# A nanobody on a Roseovarius DUF3775 protein, swap by swap

The surface we are going to look at belongs to a DUF3775 domain-containing protein from Roseovarius. The binder covered a patch of helices and adjoining loops, where charged side chains lay alongside glycines, a proline and a histidine.

Here is the target, which may be one domain of the full protein: MLEISNAKIAQVVLMVREGRRAAPELRGLFERMTEEEVLSLVVVMWIGRGSFQTDEIPEAVEEALGRDAPLIDYLMGTPHLSDHLENGADALGVRLTEDEDDLIRGG

And here is the starting nanobody: QVQLVESGGGLVQAGGSLRLSCAASGFSVEDFAMYWYRQAPGKEREWVAAISWYGGIKEYADSVKGRFTISRDNAKNTVYLQMNSLKPEDTAVYYCYVRMRGSYWGQGTQVTVSA

Computed backbone of the complex, before any changes:
Amino acid sequence: MLEISNAKIAQVVLMVREGRRAAPELRGLFERMTEEEVLSLVVVMWIGRGSFQTDEIPEAVEEALGRDAPLIDYLMGTPHLSDHLENGADALGVRLTEDEDDLIRGG
Amino acid sequence: QVQLVESGGGLVQAGGSLRLSCAASGFSVEDFAMYWYRQAPGKEREWVAAISWYGGIKEYADSVKGRFTISRDNAKNTVYLQMNSLKPEDTAVYYCYVRMRGSYWGQGTQVTVSA
Repeated sequence: MLEISNAKIAQVVLMVREGRRAAPELRGLFERMTEEEVLSLVVVMWIGRGSFQTDEIPEAVEEALGRDAPLIDYLMGTPHLSDHLENGADALGVRLTEDEDDLIRGG
Repeated sequence: QVQLVESGGGLVQAGGSLRLSCAASGFSVEDFAMYWYRQAPGKEREWVAAISWYGGIKEYADSVKGRFTISRDNAKNTVYLQMNSLKPEDTAVYYCYVRMRGSYWGQGTQVTVSA
């Protein structure tokens, strides 16, 4: 299935919502992820955007692997990234709001 | 306090142009992605345009590509939507939007395009 924890998705969502001031931290987070984790974020975002259904994950993975451009820069420039990630996780049966609340409280 | 105030709506004939403004306060428009949405009577609110803080990337819904342009003026802390070649199906209330930890919407400005 996908290769990323709910907590990491939630962390990305919260950092995106901090805007430009969190950009170095967000890029750092992406750079510490595995290629599989970054690919998973793209797929979750595409599901949330409506580009792929939850039963089309293999097709979405193939599409993401075929991209020439760096996925990190693609993610950072994606409009609605935080909302797409939340919607995509929700479509996959994951409610990120508890994980987001945990990160705000520091644990 | 985060506030968004839209202006510039009105009645225009098909083929005409309007420029909408969204005056922001409580944050800098250059620091967040900024959005325009619209809602026609009896329809769900739909995304129209976005301008990213990352590299100034602009994106548009297919229905408005080539006709609408989003832009921002950081000195005035204002986002614009230039709408050209307007069609009756563009008739809607237009909203400015920003997503931070919370979601913030303006009150909207009515655009009416007559045939």

Every structure and every change in binding you will meet was predicted by computation, and none was measured. Residues are numbered sequentially along each chain, not by an antibody scheme. In each round, a script made one or more swaps in the best design so far, which I will call the template.

## Round 1: Tyr97→Trp

We began with Tyr97→Trp in the binder's CDR3, and predicted binding improved. The tyrosine had only grazed the target's Asp83, whereas the tryptophan packed against the target's His80. That histidine was already met by the binder's Tyr35, Tyr37 and Trp47, so the larger ring probably helped to complete an aromatic enclosure around it. This design became the template.

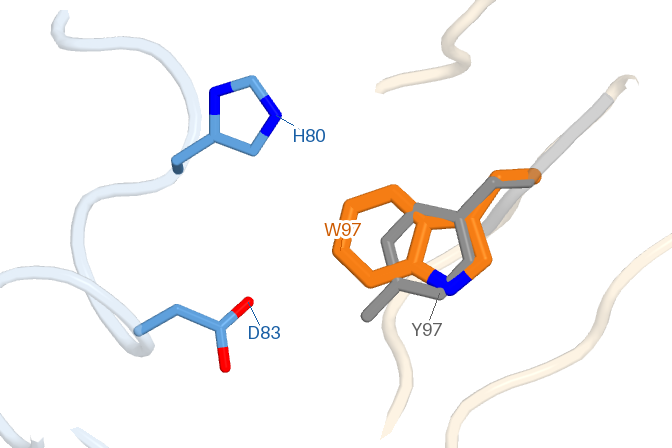
Tyr97→Trp beside the target's His80 and Asp83, with the old side chain in gray, the new one in orange and target residues in blue. These views use one predicted model apiece and draw its polar contacts as dashes; the text goes by what most predictions agree on, which may be fewer bonds.

## Round 2: Gly55→Arg

Next came Gly55→Arg in CDR2, which sharply reduced predicted binding. The glycine had made no lasting contact with the target, and the variant could not be docked with confidence. Glycine allows backbone shapes that other residues find costly, but the contacts gave no explanation here. We kept the template.

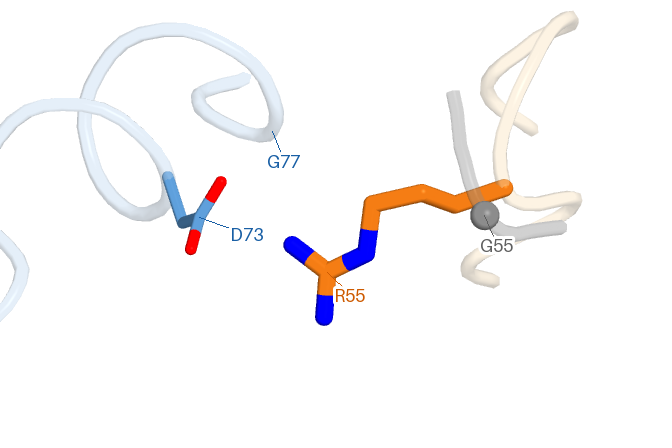
Gly55→Arg overlaid on the template's pose, with the target's Asp73 and Gly77.

## Round 3: Tyr54→Arg

One position earlier in CDR2, Tyr54→Arg also brought a large reduction in predicted binding. The tyrosine had hydrogen-bonded to the target's Arg27 and Asp73 while resting on Met76 and Gly77. With arginine, no reliable pose emerged. A flexible, charged chain was presumably a poor substitute for a flat ring on that surface, and the swap was dropped.

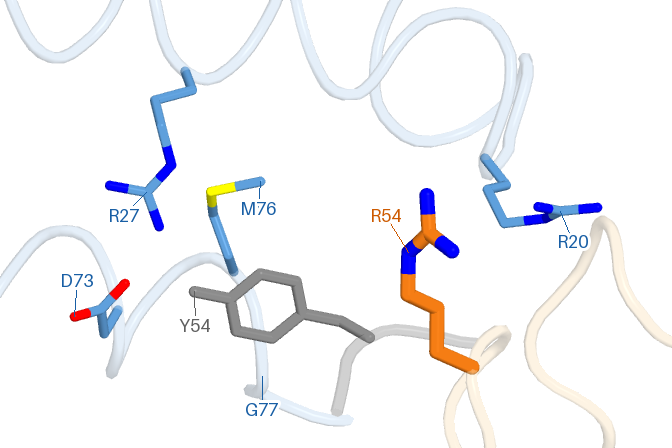
Tyr54→Arg overlaid on the template's pose, with the target's Arg20, Arg27, Asp73, Met76 and Gly77.

## Round 4: Glu30→Asp + Gly55→Arg + Lys58→Ile + Gly102→Arg

The combination Glu30→Asp + Gly55→Arg + Lys58→Ile + Gly102→Arg improved predicted binding. In CDR1, the shorter Asp30 kept the salt bridge and backbone hydrogen bond with the target's Arg20 but no longer packed against it. In CDR2, Arg55 formed a salt bridge with the target's Asp73, though it also sat near the like charge of Arg27. Position 58 in CDR2 and position 102 in CDR3 had no steady hold on the target before or after.

Other binder residues shifted too. Asp31 gained packing on the target's Arg20, the framework's Arg72 came close to that same positive charge, and Arg101 lost its packing on the target's Ile104.

Notice that Gly55→Arg, so costly alone, was accommodated in this company. The contacts did not show why, and we cannot credit any single swap for the gain. All four went into the new template.

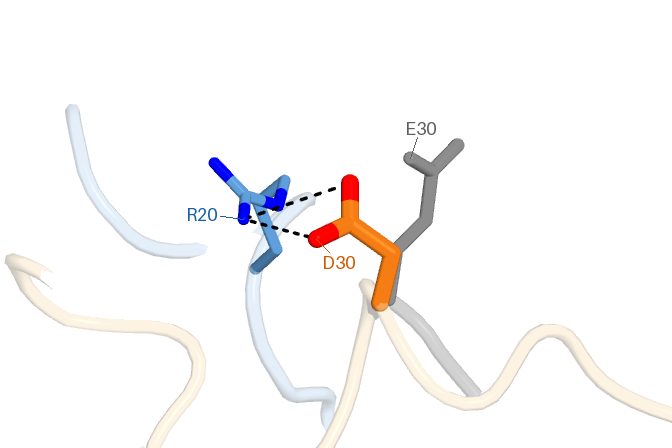
Glu30→Asp beside the target's Arg20.

## Round 5: Trp53→Glu

With Trp53→Glu in CDR2, predicted binding fell steeply. The tryptophan had lain across the target's Gly19, Arg20 and Ala23, and the variant had no trustworthy pose. You might expect an acid to suit a spot beside an arginine. But glycine and alanine offer backbone and a methyl group, which a broad ring probably covered much better than a carboxylate could. Trp53 stayed.

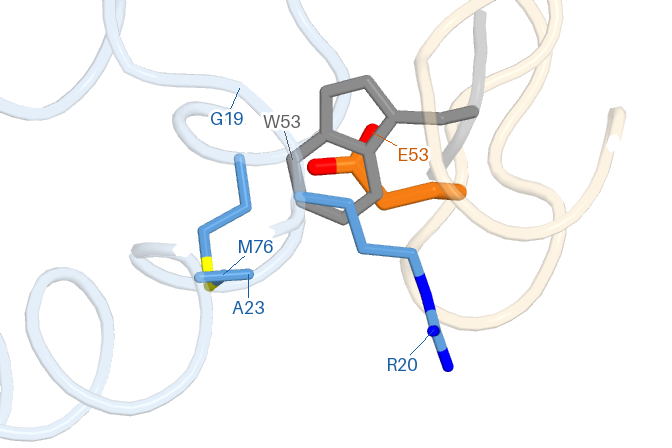
Trp53→Glu with the target's Gly19, Arg20, Ala23 and Met76.

## Round 6: Tyr54→Leu

Predicted binding was greatly reduced by Tyr54→Leu. In the template, this CDR2 tyrosine hydrogen-bonded to the target's Arg27 and Asp73 and packed on Asp73, Met76 and Gly77. The leucine variant found no convincing placement. Leucine is hydrophobic, but shorter, branched and unable to form side-chain hydrogen bonds, so greasiness alone did not appear to be enough. The template stood.

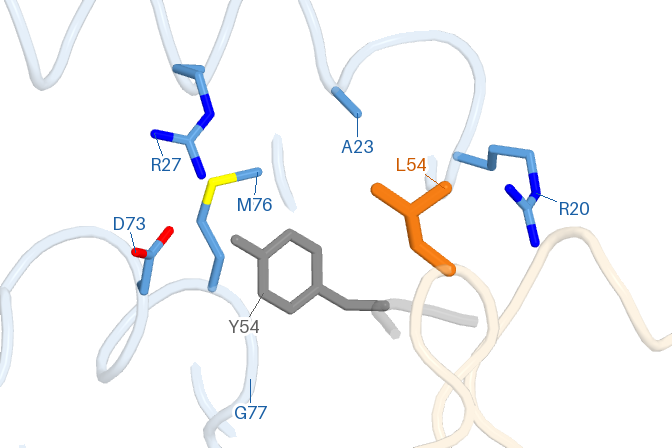
Tyr54→Leu overlaid on the template's pose, with the target's Arg20, Ala23, Arg27, Asp73, Met76 and Gly77.

## Round 7: Ser28→Thr

Ser28→Thr, in CDR1, left predicted binding essentially unchanged. Neither residue made a steady contact with the target, so the added methyl group apparently had nothing to act on. The serine was retained.

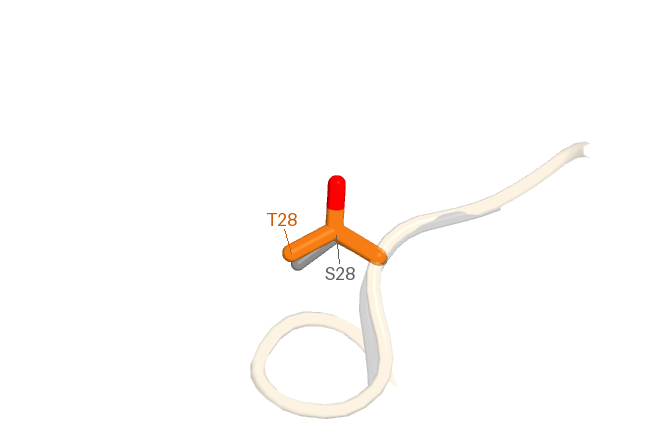
Ser28→Thr, with no target residue close enough to be drawn.

## Round 8: Asp30→Glu

Asp30→Glu restored the original CDR1 residue and made no real difference to predicted binding. Both acids formed a salt bridge and a backbone hydrogen bond with the target's Arg20, although the binder's Arg72 was no longer close to that arginine in the variant. Either length of acid seemed to serve, which suggests that shortening it was not what drove the gain in round 4. The template kept Asp30.

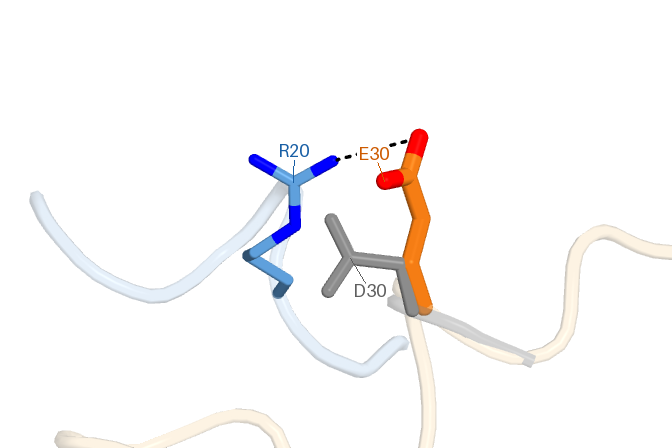
Asp30→Glu beside the target's Arg20.

## Round 9: Trp53→Tyr

After Trp53→Tyr, predicted binding stayed about level. The tyrosine still packed on the target's Gly19 and Arg20, giving up the contact with Ala23 and adding a backbone hydrogen bond with Arg20. Set beside the glutamate of round 5, this suggested that the position wanted an aromatic face, with some freedom in its size. With no gain, the swap was not adopted.

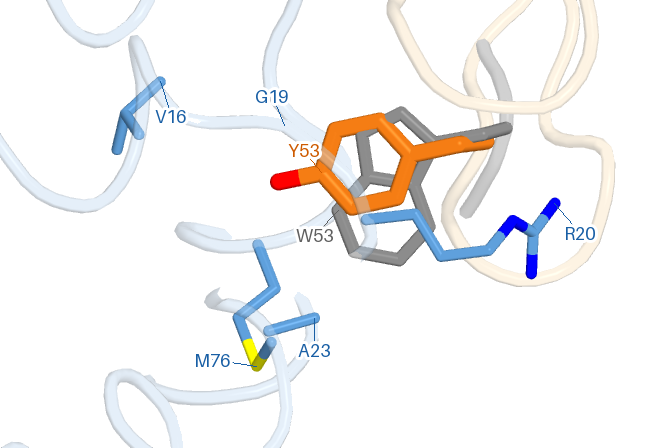
Trp53→Tyr with the target's Val16, Gly19, Arg20, Ala23 and Met76.

## Round 10: Tyr54→Phe

Tyr54→Phe had little effect on predicted binding. Removing the hydroxyl removed the hydrogen bonds to the target's Arg27 and Asp73, while the ring still packed on Asp73, Met76 and Gly77.

Now we can read this position as a whole. Arginine and leucine were heavily penalized and phenylalanine was tolerated, so the flat ring probably mattered much more than the hydrogen bonds. That makes chemical sense, because a glycine in the target leaves backbone exposed for a ring to lie on. Tyr54 remained in the template.

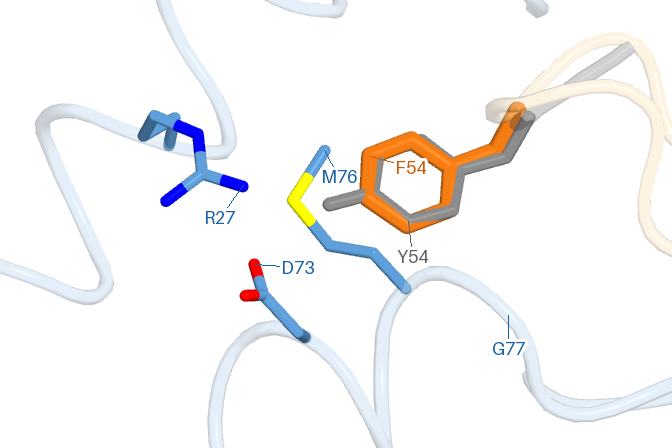
Tyr54→Phe with the target's Arg27, Asp73, Met76 and Gly77.

## Round 11: Arg55→Ala

For Arg55→Ala in CDR2, predicted binding was much the same as before. The alanine had no steady contact, so both the salt bridge to the target's Asp73 and the unfavorable approach to Arg27 disappeared. Perhaps those two had roughly cancelled. Either way, the bridge was dispensable in this template, and round 2 remained unexplained. We carried on with Arg55.

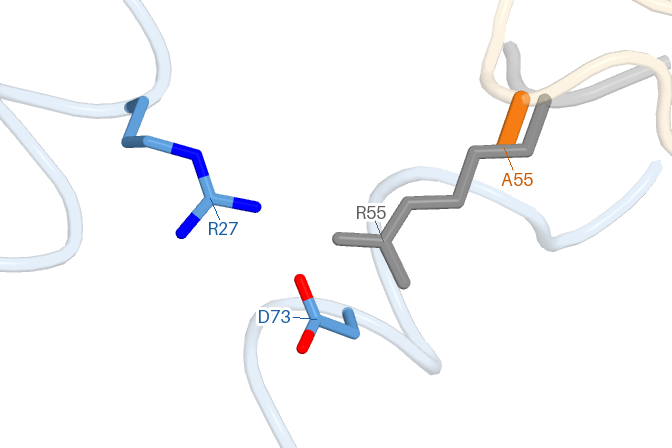
Arg55→Ala with the target's Arg27 and Asp73.

## Round 12: Phe32→Arg

A large drop in predicted binding followed Phe32→Arg in CDR1. The phenylalanine had packed on the target's Glu18 and Gly19, and the variant's pose was too uncertain to read. Arginine could in principle pair with Glu18, but the target's Arg17 and Arg20 flank that spot. Lost ring packing and charge repulsion were both plausible causes. The swap was discarded.

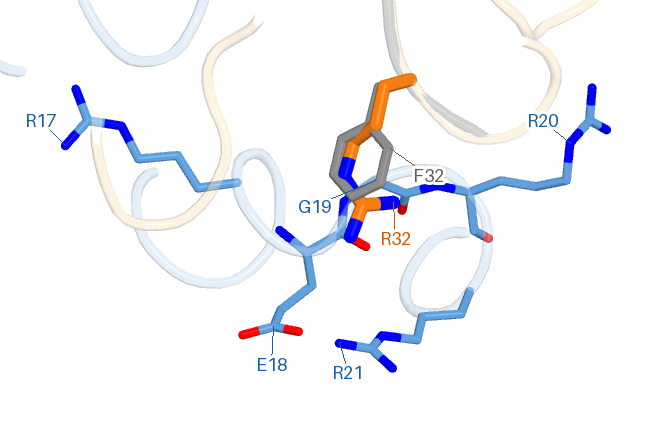
Phe32→Arg overlaid on the template's pose, with the target's Arg17, Glu18, Gly19, Arg20 and Arg21.

## Round 13: Arg99→His

In CDR3, Arg99→His reduced predicted binding substantially. The arginine had packed on the target's Arg17, despite their shared charge, and formed a salt bridge with Asp83. Histidine kept the packing and hydrogen-bonded to both residues, which looks respectable on paper. But it is shorter and mostly uncharged at neutral pH, and the lost salt bridge was the likeliest cost. Arg99 held its place.

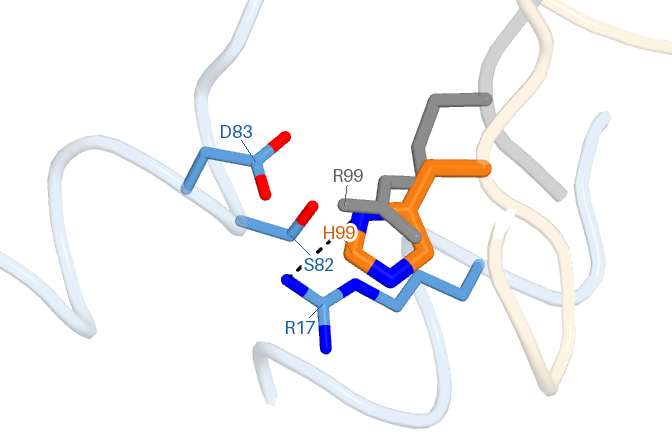
Arg99→His with the target's Arg17, Ser82 and Asp83.

## Round 14: Ile57→Tyr

Ile57→Tyr, in CDR2, left predicted binding about where it was. Both side chains packed on the target's Gly77, and the larger ring found no further partner. This position seemed to accept either shape, and the isoleucine was kept.

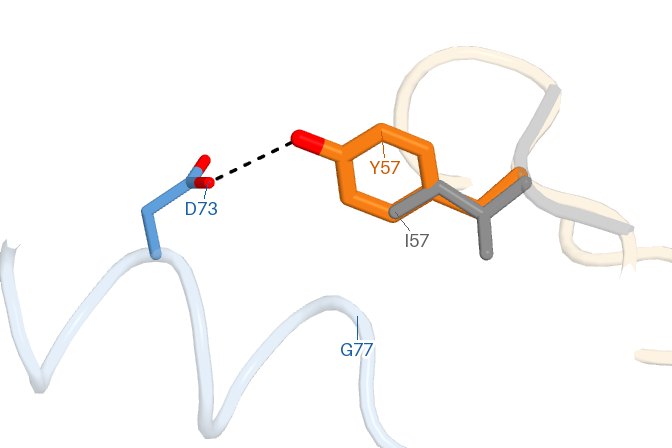
Ile57→Tyr with the target's Asp73 and Gly77.

## Round 15: Asp31→Asn + Phe32→Gly + Tyr35→Glu + Arg55→Leu

Together, Asp31→Asn + Phe32→Gly + Tyr35→Glu + Arg55→Leu cut predicted binding severely. The variant had no dependable pose, so we can only consider what the old residues had done.

In CDR1, Asp31 had held the target's Arg20 through a salt bridge, packing and a backbone-to-backbone hydrogen bond. Phe32 had covered Glu18 and Gly19, and Tyr35 had packed on His80 and hydrogen-bonded to its backbone. In CDR2, Arg55 had paired with Asp73. Stripping a charge and two rings from CDR1 probably did the damage, given that position 55 had tolerated alanine, but no swap was tested alone. None was carried forward.

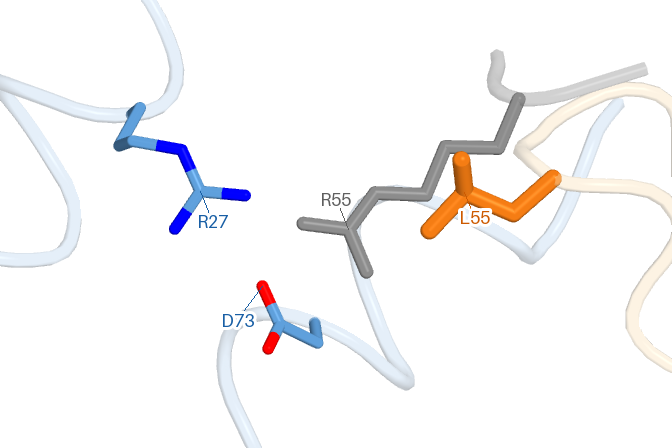
Arg55→Leu with the target's Arg27 and Asp73.

## Round 16: Ser52→Leu

Ser52→Leu in CDR2 improved predicted binding. The serine had made no steady contact, while the leucine packed on the target's Gly77 and Pro79. It probably filled unused space with nonpolar surface, next to where the binder's Ala50, Ile57 and Glu59 already met those residues. This design became the template.

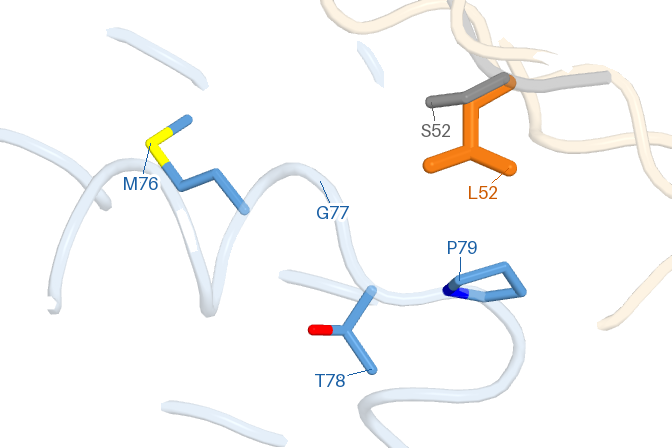
Ser52→Leu with the target's Met76, Gly77, Thr78 and Pro79.

## What this target wanted

That last template was the best design overall: QVQLVESGGGLVQAGGSLRLSCAASGFSVDDFAMYWYRQAPGKEREWVAAILWYRGIIEYADSVKGRFTISRDNAKNTVYLQMNSLKPEDTAVYYCWVRMRRSYWGQGTQVTVSA

It carried Glu30→Asp + Ser52→Leu + Gly55→Arg + Lys58→Ile + Tyr97→Trp + Gly102→Arg. Its predicted binding was greatly improved over the start, and its interface was modelled with confidence. In that model, Asp30 kept only its backbone hydrogen bond with the target's Arg20, and the binder's Arg101 formed a salt bridge with Glu18.

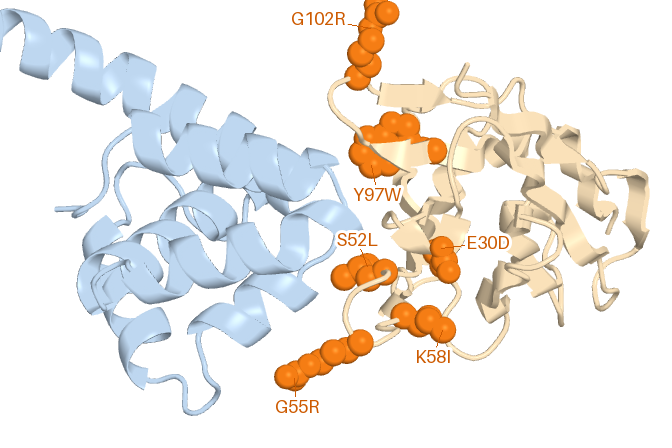
The whole final complex, with the target in pale blue, the binder in pale orange and the side chains that differ from the start as orange spheres.

So what should you take away? The predictions favored aromatic rings over the target's glycines: Phe32 on Glu18 and Gly19, tryptophan or tyrosine at 53 on Gly19 and Arg20, and tyrosine or phenylalanine at 54 on Met76 and Gly77. They also favored added packing, with Trp97 joining the binder's Tyr35, Tyr37 and Trp47 around the target's His80, and Leu52 against Gly77 and Pro79.

Among the charges, they favored Arg99 opposite the target's Asp83. The binder's acids at 30 and 31 stayed beside Arg20, though the need for their charge was never tested alone. Binder positions 28 and 57 tolerated the swaps tried, while the effect of position 55 depended on the rest of the sequence.

What the predictions warned against was putting a charged side chain in place of the ring at 32, 53 or 54, settling for leucine at 54, or trading the arginine at 99 for histidine.